The target is an RNA polymerase sigma-24 subunit of the ECF subfamily, from bacteria.

Target sequence: MREEILFLAYKPLLFKYLKMLYIPEIDFEDFKQEGEIALLEVLRRYDSQKGNLSGYVKKALYYRLLRIREKLKGKDLYLEGNNVSYEAFEEEIMIKFIDFSKLSKREKQIIILIFYSRHSEREVAKYLGISRSSVKIYKKRALNKLKN

Starting minibinder: ENLIIANAEDAKEFMEYYEPETLEMAKARLEVVREAQEQLEEFLKNNPDSPKVEKYKELLEVLKKYEKALEEEIKELEQ

Predicted starting complex, target first:
């Protein structure tokens, strides 16, 4: 099986883990880019004599993403003191026309996961541990707040 | 044995949907599901008395359902 086919086939798993592990303190595009590199490295290191591919990729990719997140989190923690990194991150992902300060914590998470990270409502429900109906309700509330 | 997918939990997680999925990603997933089935079929042919036979027959039925789901998704993406 060619490396290119396996990479494309395991991208959904990568994106699942990116969504699960994402936190606002890090840059999502950096996390995604590092995650794609990590997926390639995991596939290249796979030894078929040590177990099945899916079990290996699942474990190896998850642990690499945890380390990547901690690396990226630490990178921004003390750049300008006093938690300015978090405020700057919000400003980077907020377009001039979107005011995340109007949104509850849950509404903000849902808007980021659906519209910036391109997750389905089903996936968001799984990641947040709430029903799909709740995701729809939060999404609707958030969009109504943003219209005004 | 060198199985791509060896249990139902890993098969389920492999099949979890990500939006937006591209035609290339769906075709790649279909290739992997088909290869996994071929590996299981070869195992069952060569190891009829293995204690894993029942487990792998059940897994094969799950993967056949996933294969059909991917084929339908690809048809939709090609439209």
């Amino acid at each position: 099986m060619r490396e290119e086919i396996l990479f494309l086939a395991y991208k959904p798993l990568l994106f699942k883990y990116l969504k699960m592990l994402y936190i606002p303190e890090i840059d999502f595009e950096d996390f995604k880019q590092e995650g794609e590199i990590a997926l390639l490295e995991v596939l290249r290191r796979y030894d078929s004599q040590k177990g099945n591919l899916s079990g290996y990729v699942k474990k190896a990719l998850y642990y690499r993403l945890l380390r990547i997140r901690e690396k990226l989190k630490g990178k921004d923690l003390y750049l300008e003191g006093n938690n300015v990194s978090y405020e700057a991150f919000e400003e980077e992902i907020m377009i001039k026309f979107i005011d995340f300060s109007k949104l509850s914590k849950r509404e903000k998470q849902i808007i980021i996961l659906i519209f910036y990270s391109r997750h389905s409502e089903r996936e968001v429900a799984k990641y947040l541990g709430i029903s799909r109906s709740s995701v729809k309700i939060y999404k609707k509330r958030a969009l109504n707040k943003l219209k005004n | 044995e060198n199985l791509i997918i060896a249990n139902a939990e890993d098969a389920k997680e492999f099949m979890e949907y990500y939006e937006p999925e591209t035609l290339e990603m769906a075709k790649a997933r279909l290739e992997v599901v088909r290869e996994a089935q071929e590996q299981l079929e070869e195992f069952l042919k060569n190891n009829p008395d293995s204690p894993k036979v029942e487990k792998y027959k059940e897994l094969l039925e799950v993967l056949k359902k996933y294969e059909k789901a991917l084929e339908e998704e690809i048809k939709e993406l090609e439209q």

All structures and outcomes here come from computed predictions of the interface, not from measurements.

## Mutant 1: E21M

Binder loop residue E21 had no steady contact with the target. Changing it to methionine left predicted affinity about level, so the starting design remained the running best. M21 only grazed target P12, probably burying too little surface to matter.

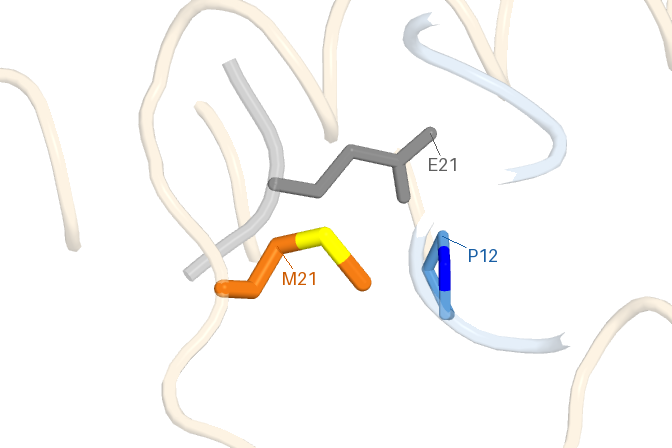
E21M beside target P12, with the old side chain in gray, the new one in orange and the target in blue. In every panel, a dashed line is a polar contact in that particular model; the text follows the consensus of the predictions, so the two can differ.

## Mutant 2: L3M, I5F, Y17E, P20G

Among these binder loop residues, L3 made a backbone hydrogen bond with target L53, I5 brushed target S54, and Y17 and P20 had no steady partners. The mutant outperformed the start in silico and became the running best. M3's backbone bonded to target N52, F5 packed against target S54, and binder N2 gained a hydrogen bond to the target's S48 backbone. Better seating of the N-terminal loop may have helped, though no edit was isolated.

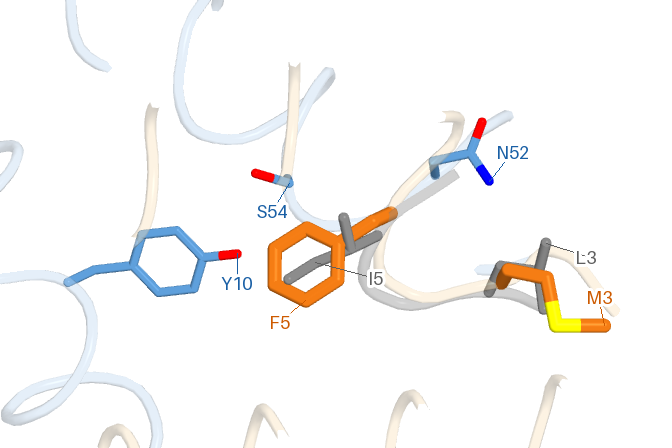
L3M and I5F with target Y10, N52 and S54.

## Mutant 3: E24D

E24, in the binder's second helix, lightly touched target L8. Shortening it to aspartate was computed to be neutral, and the edit was dropped. D24 kept both the charge and the marginal contact, which may explain the indifference.

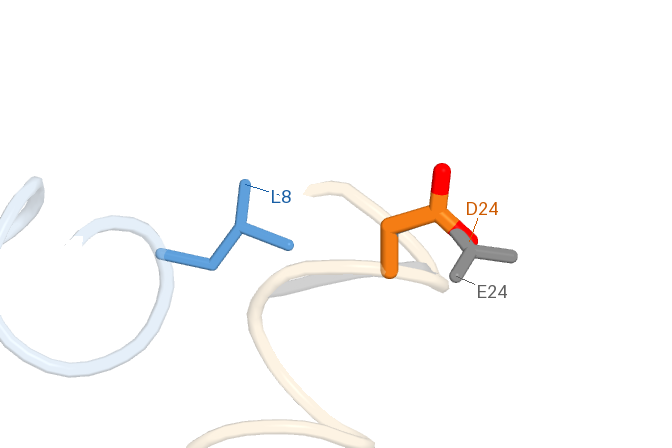
E24D near target L8, with the old binder laid onto the new pose.

## Mutant 4: E1I, D10T, E35A

Binder E1 had no steady partner, D10 in the first helix formed a salt bridge with target K58, and E35 in the second rested against target M1. Predicted affinity fell sharply. The mutant could not be placed reliably, so its contacts are unknown. Losing the acid opposite K58 is one plausible cause.

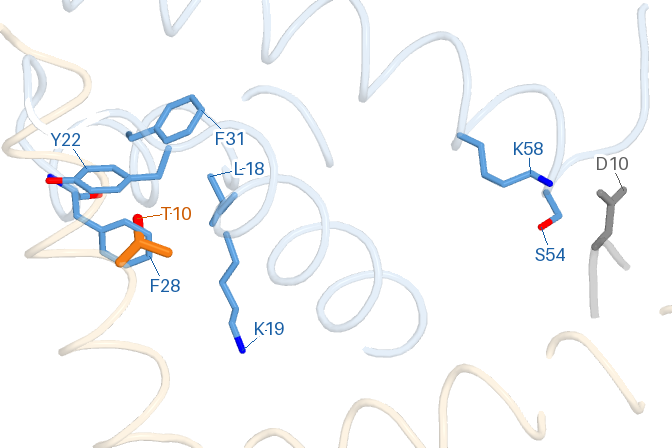
D10T laid onto the earlier pose, with target residues including S54 and K58.

## Mutant 5: A28Y

A28, in the binder's second helix, nestled against target I5, L8 and A9. Tyrosine here was computed to be strongly unfavorable. No trustworthy binding arrangement emerged, and the likely reason is steric: where helices meet closely around a methyl group, an aromatic ring has little room.

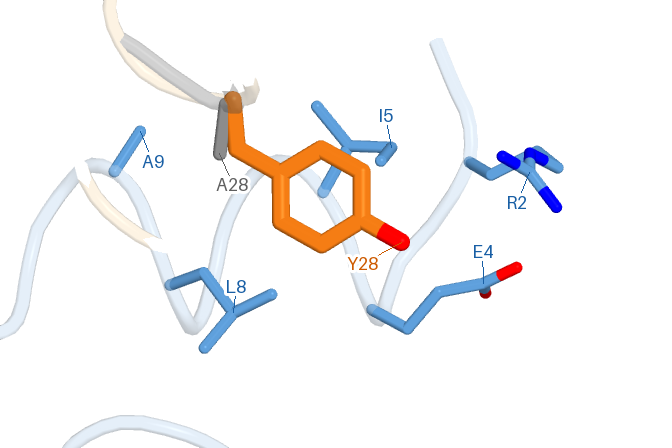
A28Y laid onto the earlier pose, near target I5, L8 and A9.

## Mutant 6: Y18F

In the running best, still mutant 2, binder loop residue Y18 lay against target P12 and F15. Removing its hydroxyl made little difference to predicted affinity, and the edit was not kept. F18 touched the same residues, suggesting that the hydroxyl contributed little.

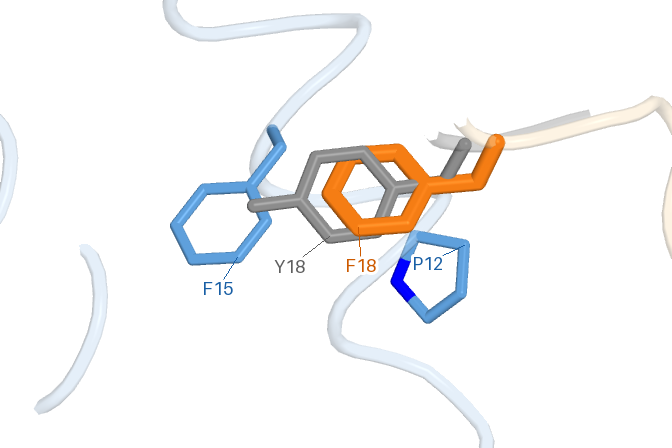
Y18F with target P12 and F15.

## Mutant 7: Y18K

The same binder tyrosine, resting on target P12 and F15, was next changed to lysine. The modelled interface improved, making this the running best. K18 itself hardly reached P12, but binder E17 now packed against target K16 and took over the salt bridge to it from binder E16. Since phenylalanine had been neutral, giving up the ring may have let the loop settle differently.

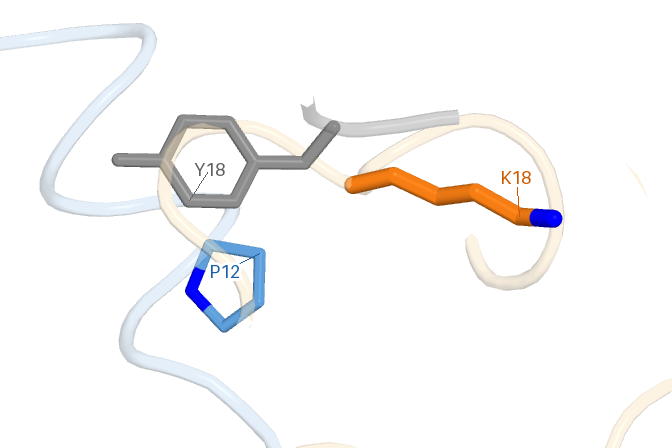
Y18K near target P12, with the old binder laid onto the new pose.

## Mutant 8: E1S, I4T, F5L, E19F

In the binder's loops, E1 skimmed target S48 and Q49, I4 packed against target L53 and paired backbones with L53 and S54, and F5 leaned on S54. Binder E19 touched target F15 and K16 and bridged to K19. The mutant underperformed badly in silico and had no reliable placement. Reduced hydrophobic packing or the missing acid could each be responsible.

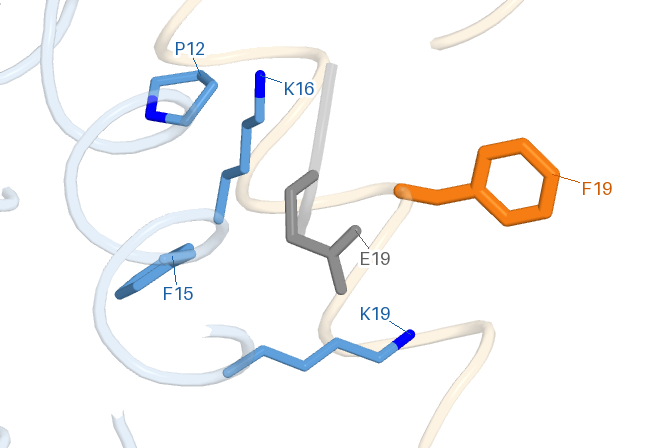
E19F laid onto the earlier pose, with target P12, F15, K16 and K19.

## Mutant 9: A6E, E17Y, M25E, E31I

Binder loop residue A6 touched target N52, while E17 lay against target L13 and bridged to K16. In the binder's second helix, M25 covered target L8, K11, P12 and F15, and E31 met target I5. Together the edits were predicted to diminish binding.

E6 and I31 kept their predecessors' partners. Y17 added packing against P12 but could not form the salt bridge, and E25 gained a bridge to K11 while losing P12 and F15. These trades may have been a net loss, but no single edit can be blamed.

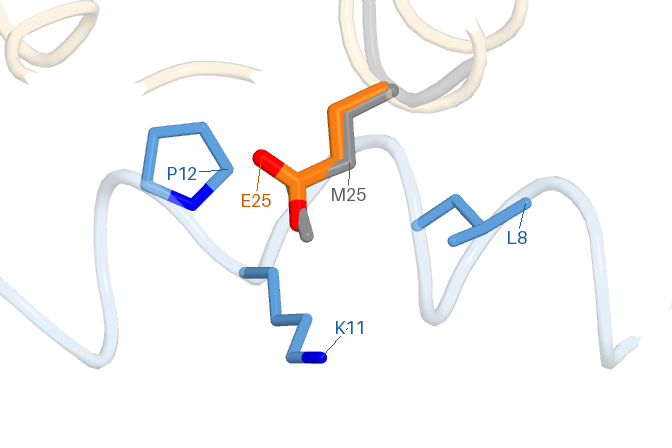
M25E with target L8, K11 and P12, the old binder laid onto the new pose.

## Mutant 10: M3I, G20R, E31I

Binder M3 bonded through its backbone to target N52, loop residue G20 grazed target F15, and E31 rested on target I5. Predicted affinity fell steeply, leaving no dependable contacts to interpret. A branched side chain at position 3 or the loss of glycine's flexibility might have disturbed a loop.

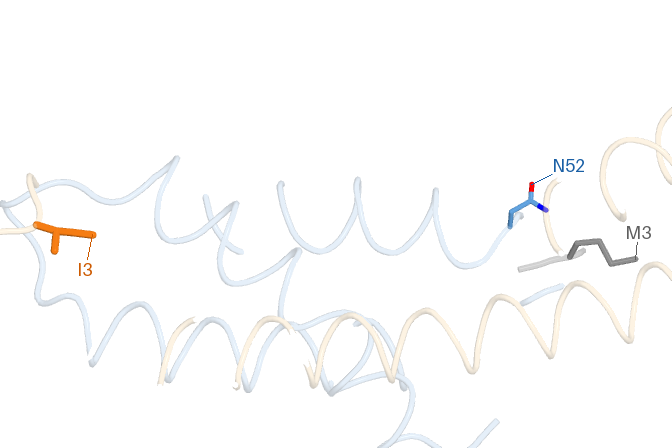
M3I laid onto the earlier pose, beside target N52.

## Mutant 11: M3N, F14L, E17F, E31Y

Binder M3 bonded to target N52, and F14 in the first helix packed against target Y10. Binder E17 touched target L13 and bridged to K16, while E31 met target I5. The modelled interface deteriorated greatly. N3 and L14 retained those partners and Y31 also reached target M1, but F17 kept only its packing against K16. As in mutant 9, an aromatic residue had displaced the acid at 17, a possible shared cause.

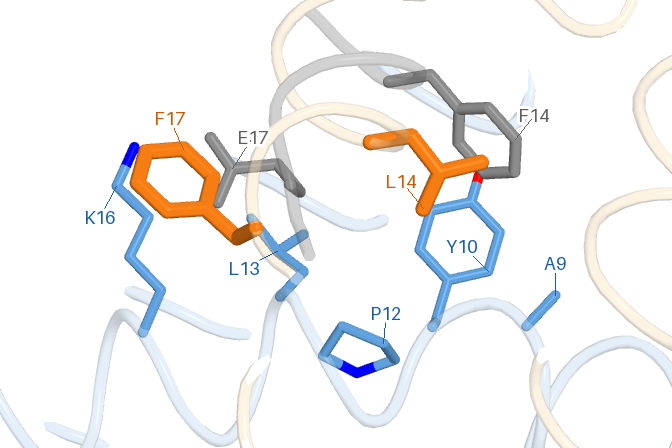
E17F and F14L with target A9, Y10, P12, L13 and K16.

## Mutant 12: E1K, M3I, F5Y, E17K

Binder E1 brushed target S48 and Q49, M3 bonded to target N52, F5 lay on target S54, and E17 paired with target K16. The combination was computed to be highly unfavorable and gave no credible complex. Lysine at 17 would be expected to repel K16, although the N-terminal edits may also have contributed.

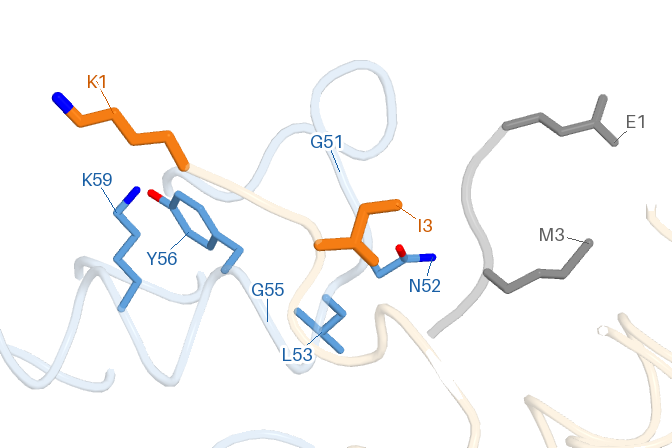
M3I and E1K laid onto the earlier pose, with target residues including G51, N52 and L53.

## Mutant 13: Q37I

Q37, in the binder's second helix, made no lasting contact with the target. Predicted affinity held steady with isoleucine, and mutant 7 stayed the running best. I37 found no partner either, so this position appears to lie outside the interface.

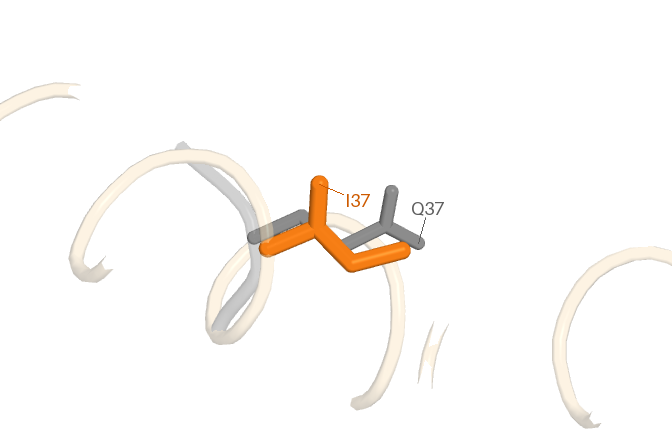
Q37I, with no target residue close enough to be drawn.

## Mutant 14: M25E, R29Q, E31I

Along the binder's second helix, M25 covered target L8, K11, P12 and F15, R29 touched target A9, and E31 touched target I5. These edits were predicted to boost binding, and all were carried into the new running best.

E25 gave up F15 but kept the other packing and formed a salt bridge with K11. Q29 added a hydrogen bond to the A9 backbone, and I31 stayed on I5. Binder E17 shifted its bridge to target K19 as binder E16 regained target K16. M25E and E31I had also appeared in mutant 9, so the different result presumably reflects R29Q, the absence of A6E and E17Y, or both.

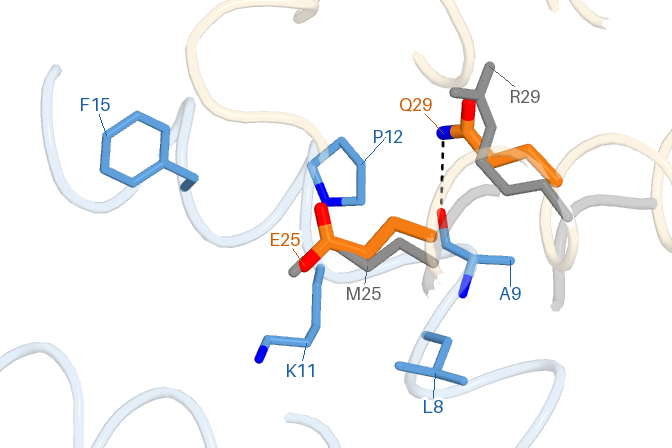
M25E and R29Q with target L8, A9, K11, P12 and F15.

## Mutant 15: I4Q, E16Y, E19K

Binder I4 packed against target L53 and paired backbones with L53 and S54, while binder E16 and E19 bridged to target K16 and K19, respectively. In silico, the mutant underperformed by a wide margin, and its position on the target was uncertain. Likely liabilities include a polar side chain against L53 and the loss or reversal of negative charge facing the lysines.

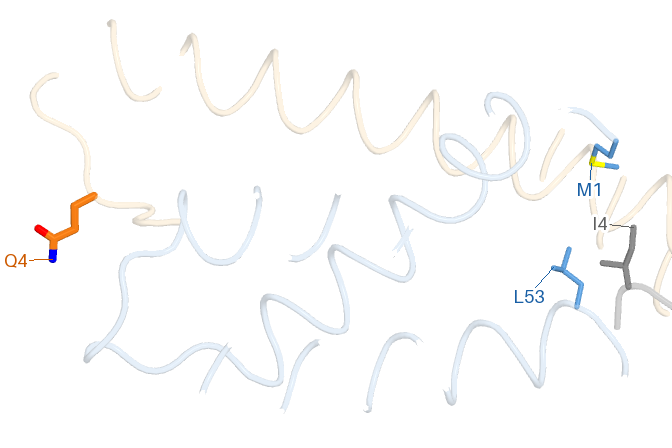
I4Q laid onto the earlier pose, with target M1 and L53.

## Mutant 16: N2L

N2, in the binder's N-terminal loop, hydrogen-bonded to the backbone of target S48 and touched target G51. With leucine there, predicted affinity fell. L2 packed against target Q49 and G51, but its side chain cannot form hydrogen bonds, and the added packing apparently did not compensate.

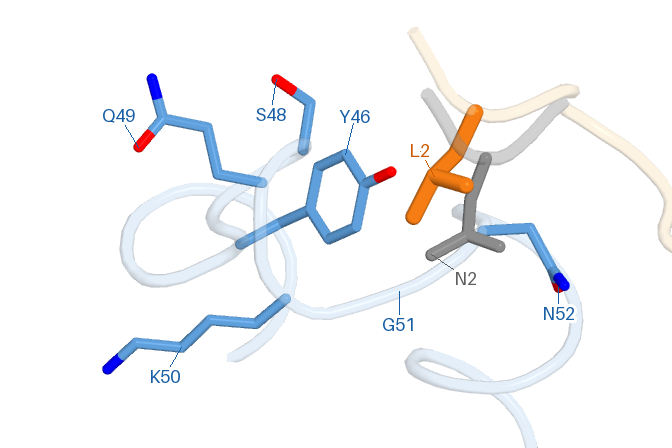
N2L with target residues including S48, Q49 and G51.

## Mutant 17: I4L, E19Y, E24L, A28F

Binder I4 lay along target L53 and S54, E19 bridged to target K19, E24 skimmed target L8, and A28 sat against target I5, L8 and A9. The edits were predicted to diminish binding severely, and no reliable complex was obtained. Crowding by F28 is a natural suspect given A28Y, though the other edits cannot be cleared.

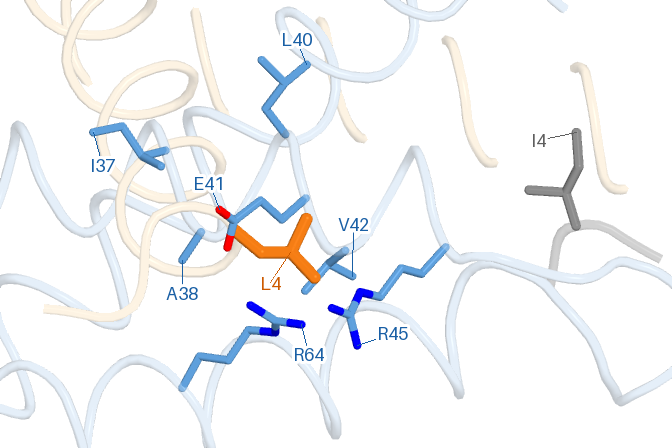
I4L laid onto the earlier pose, with target residues including A38, E41 and V42.

## Mutant 18: Q29R

Binder Q29 packed against target A9 and hydrogen-bonded to its backbone. Restoring the original arginine made the modelled interface deteriorate sharply. R29 still touched A9, but the hydrogen bond disappeared, as did the bridge from binder E17 to target K19. This single reversal supports a substantial role for glutamine in mutant 14, probably because its shorter, neutral side chain suits that backbone contact.

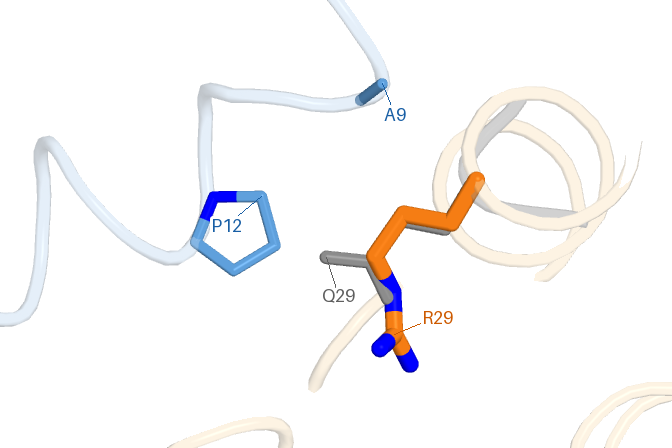
Q29R with target A9 and P12.

## Mutant 19: E25K

Binder E25 lay across target L8, K11 and P12 and formed a salt bridge with K11. Reversing its charge was computed to be very unfavorable. K25 touched only K11, and binder Q29 lost its bond to target A9. Repulsion between the lysines is a reasonable inference, since both neutral methionine and glutamate had been accommodated here.

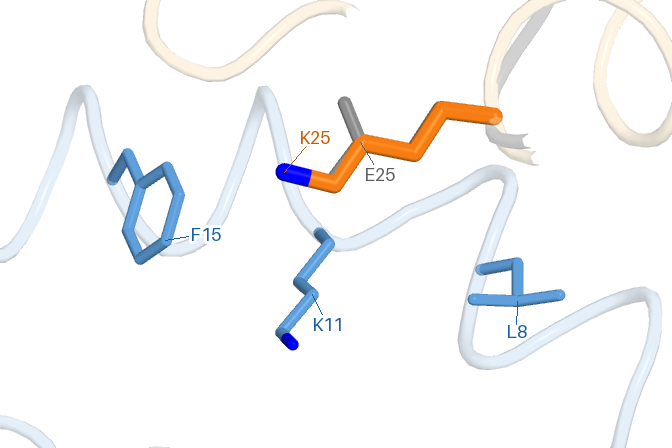
E25K with target L8, K11 and F15, the old binder laid onto the new pose.

## The overall best and its lessons

Mutant 14 was the overall best and far outperformed the start in silico. It carried L3M, I5F, Y17E, Y18K, P20G, M25E, R29Q and E31I.

Final sequence: ENMIFANAEDAKEFMEEKEGETLEEAKAQLIVVREAQEQLEEFLKNNPDSPKVEKYKELLEVLKKYEKALEEEIKELEQ

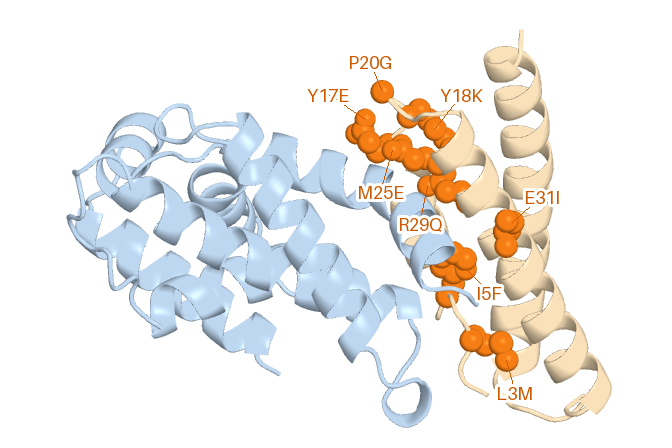
The final complex, with the target in pale blue, the binder in pale orange and side chains that differ from the start as orange spheres.

The predictions favor a binder helix fitted closely against target I5, L8, A9, K11 and P12. Single edits support a small residue at binder position 28, glutamine over arginine at 29, and glutamate over lysine at 25. In the binder's N-terminal loop, they favor a hydrogen-bonding asparagine over leucine at 2. That loop also placed I4 against target L53 and F5 against target S54, although their value was never tested alone.

The predictions also appear to favor acids at binder positions 10, 16, 17 and 19, facing target K58, K16 and K19, with the caveat that this evidence came from combined edits. Binder position 18 did better with lysine than with an aromatic ring, while the edits at 21 and 37 and the shorter acid at 24 mattered little. The main things to avoid are bulk at 28, positive charge opposite the target's lysines, and side chains that forfeit the hydrogen bonds to the target's backbone.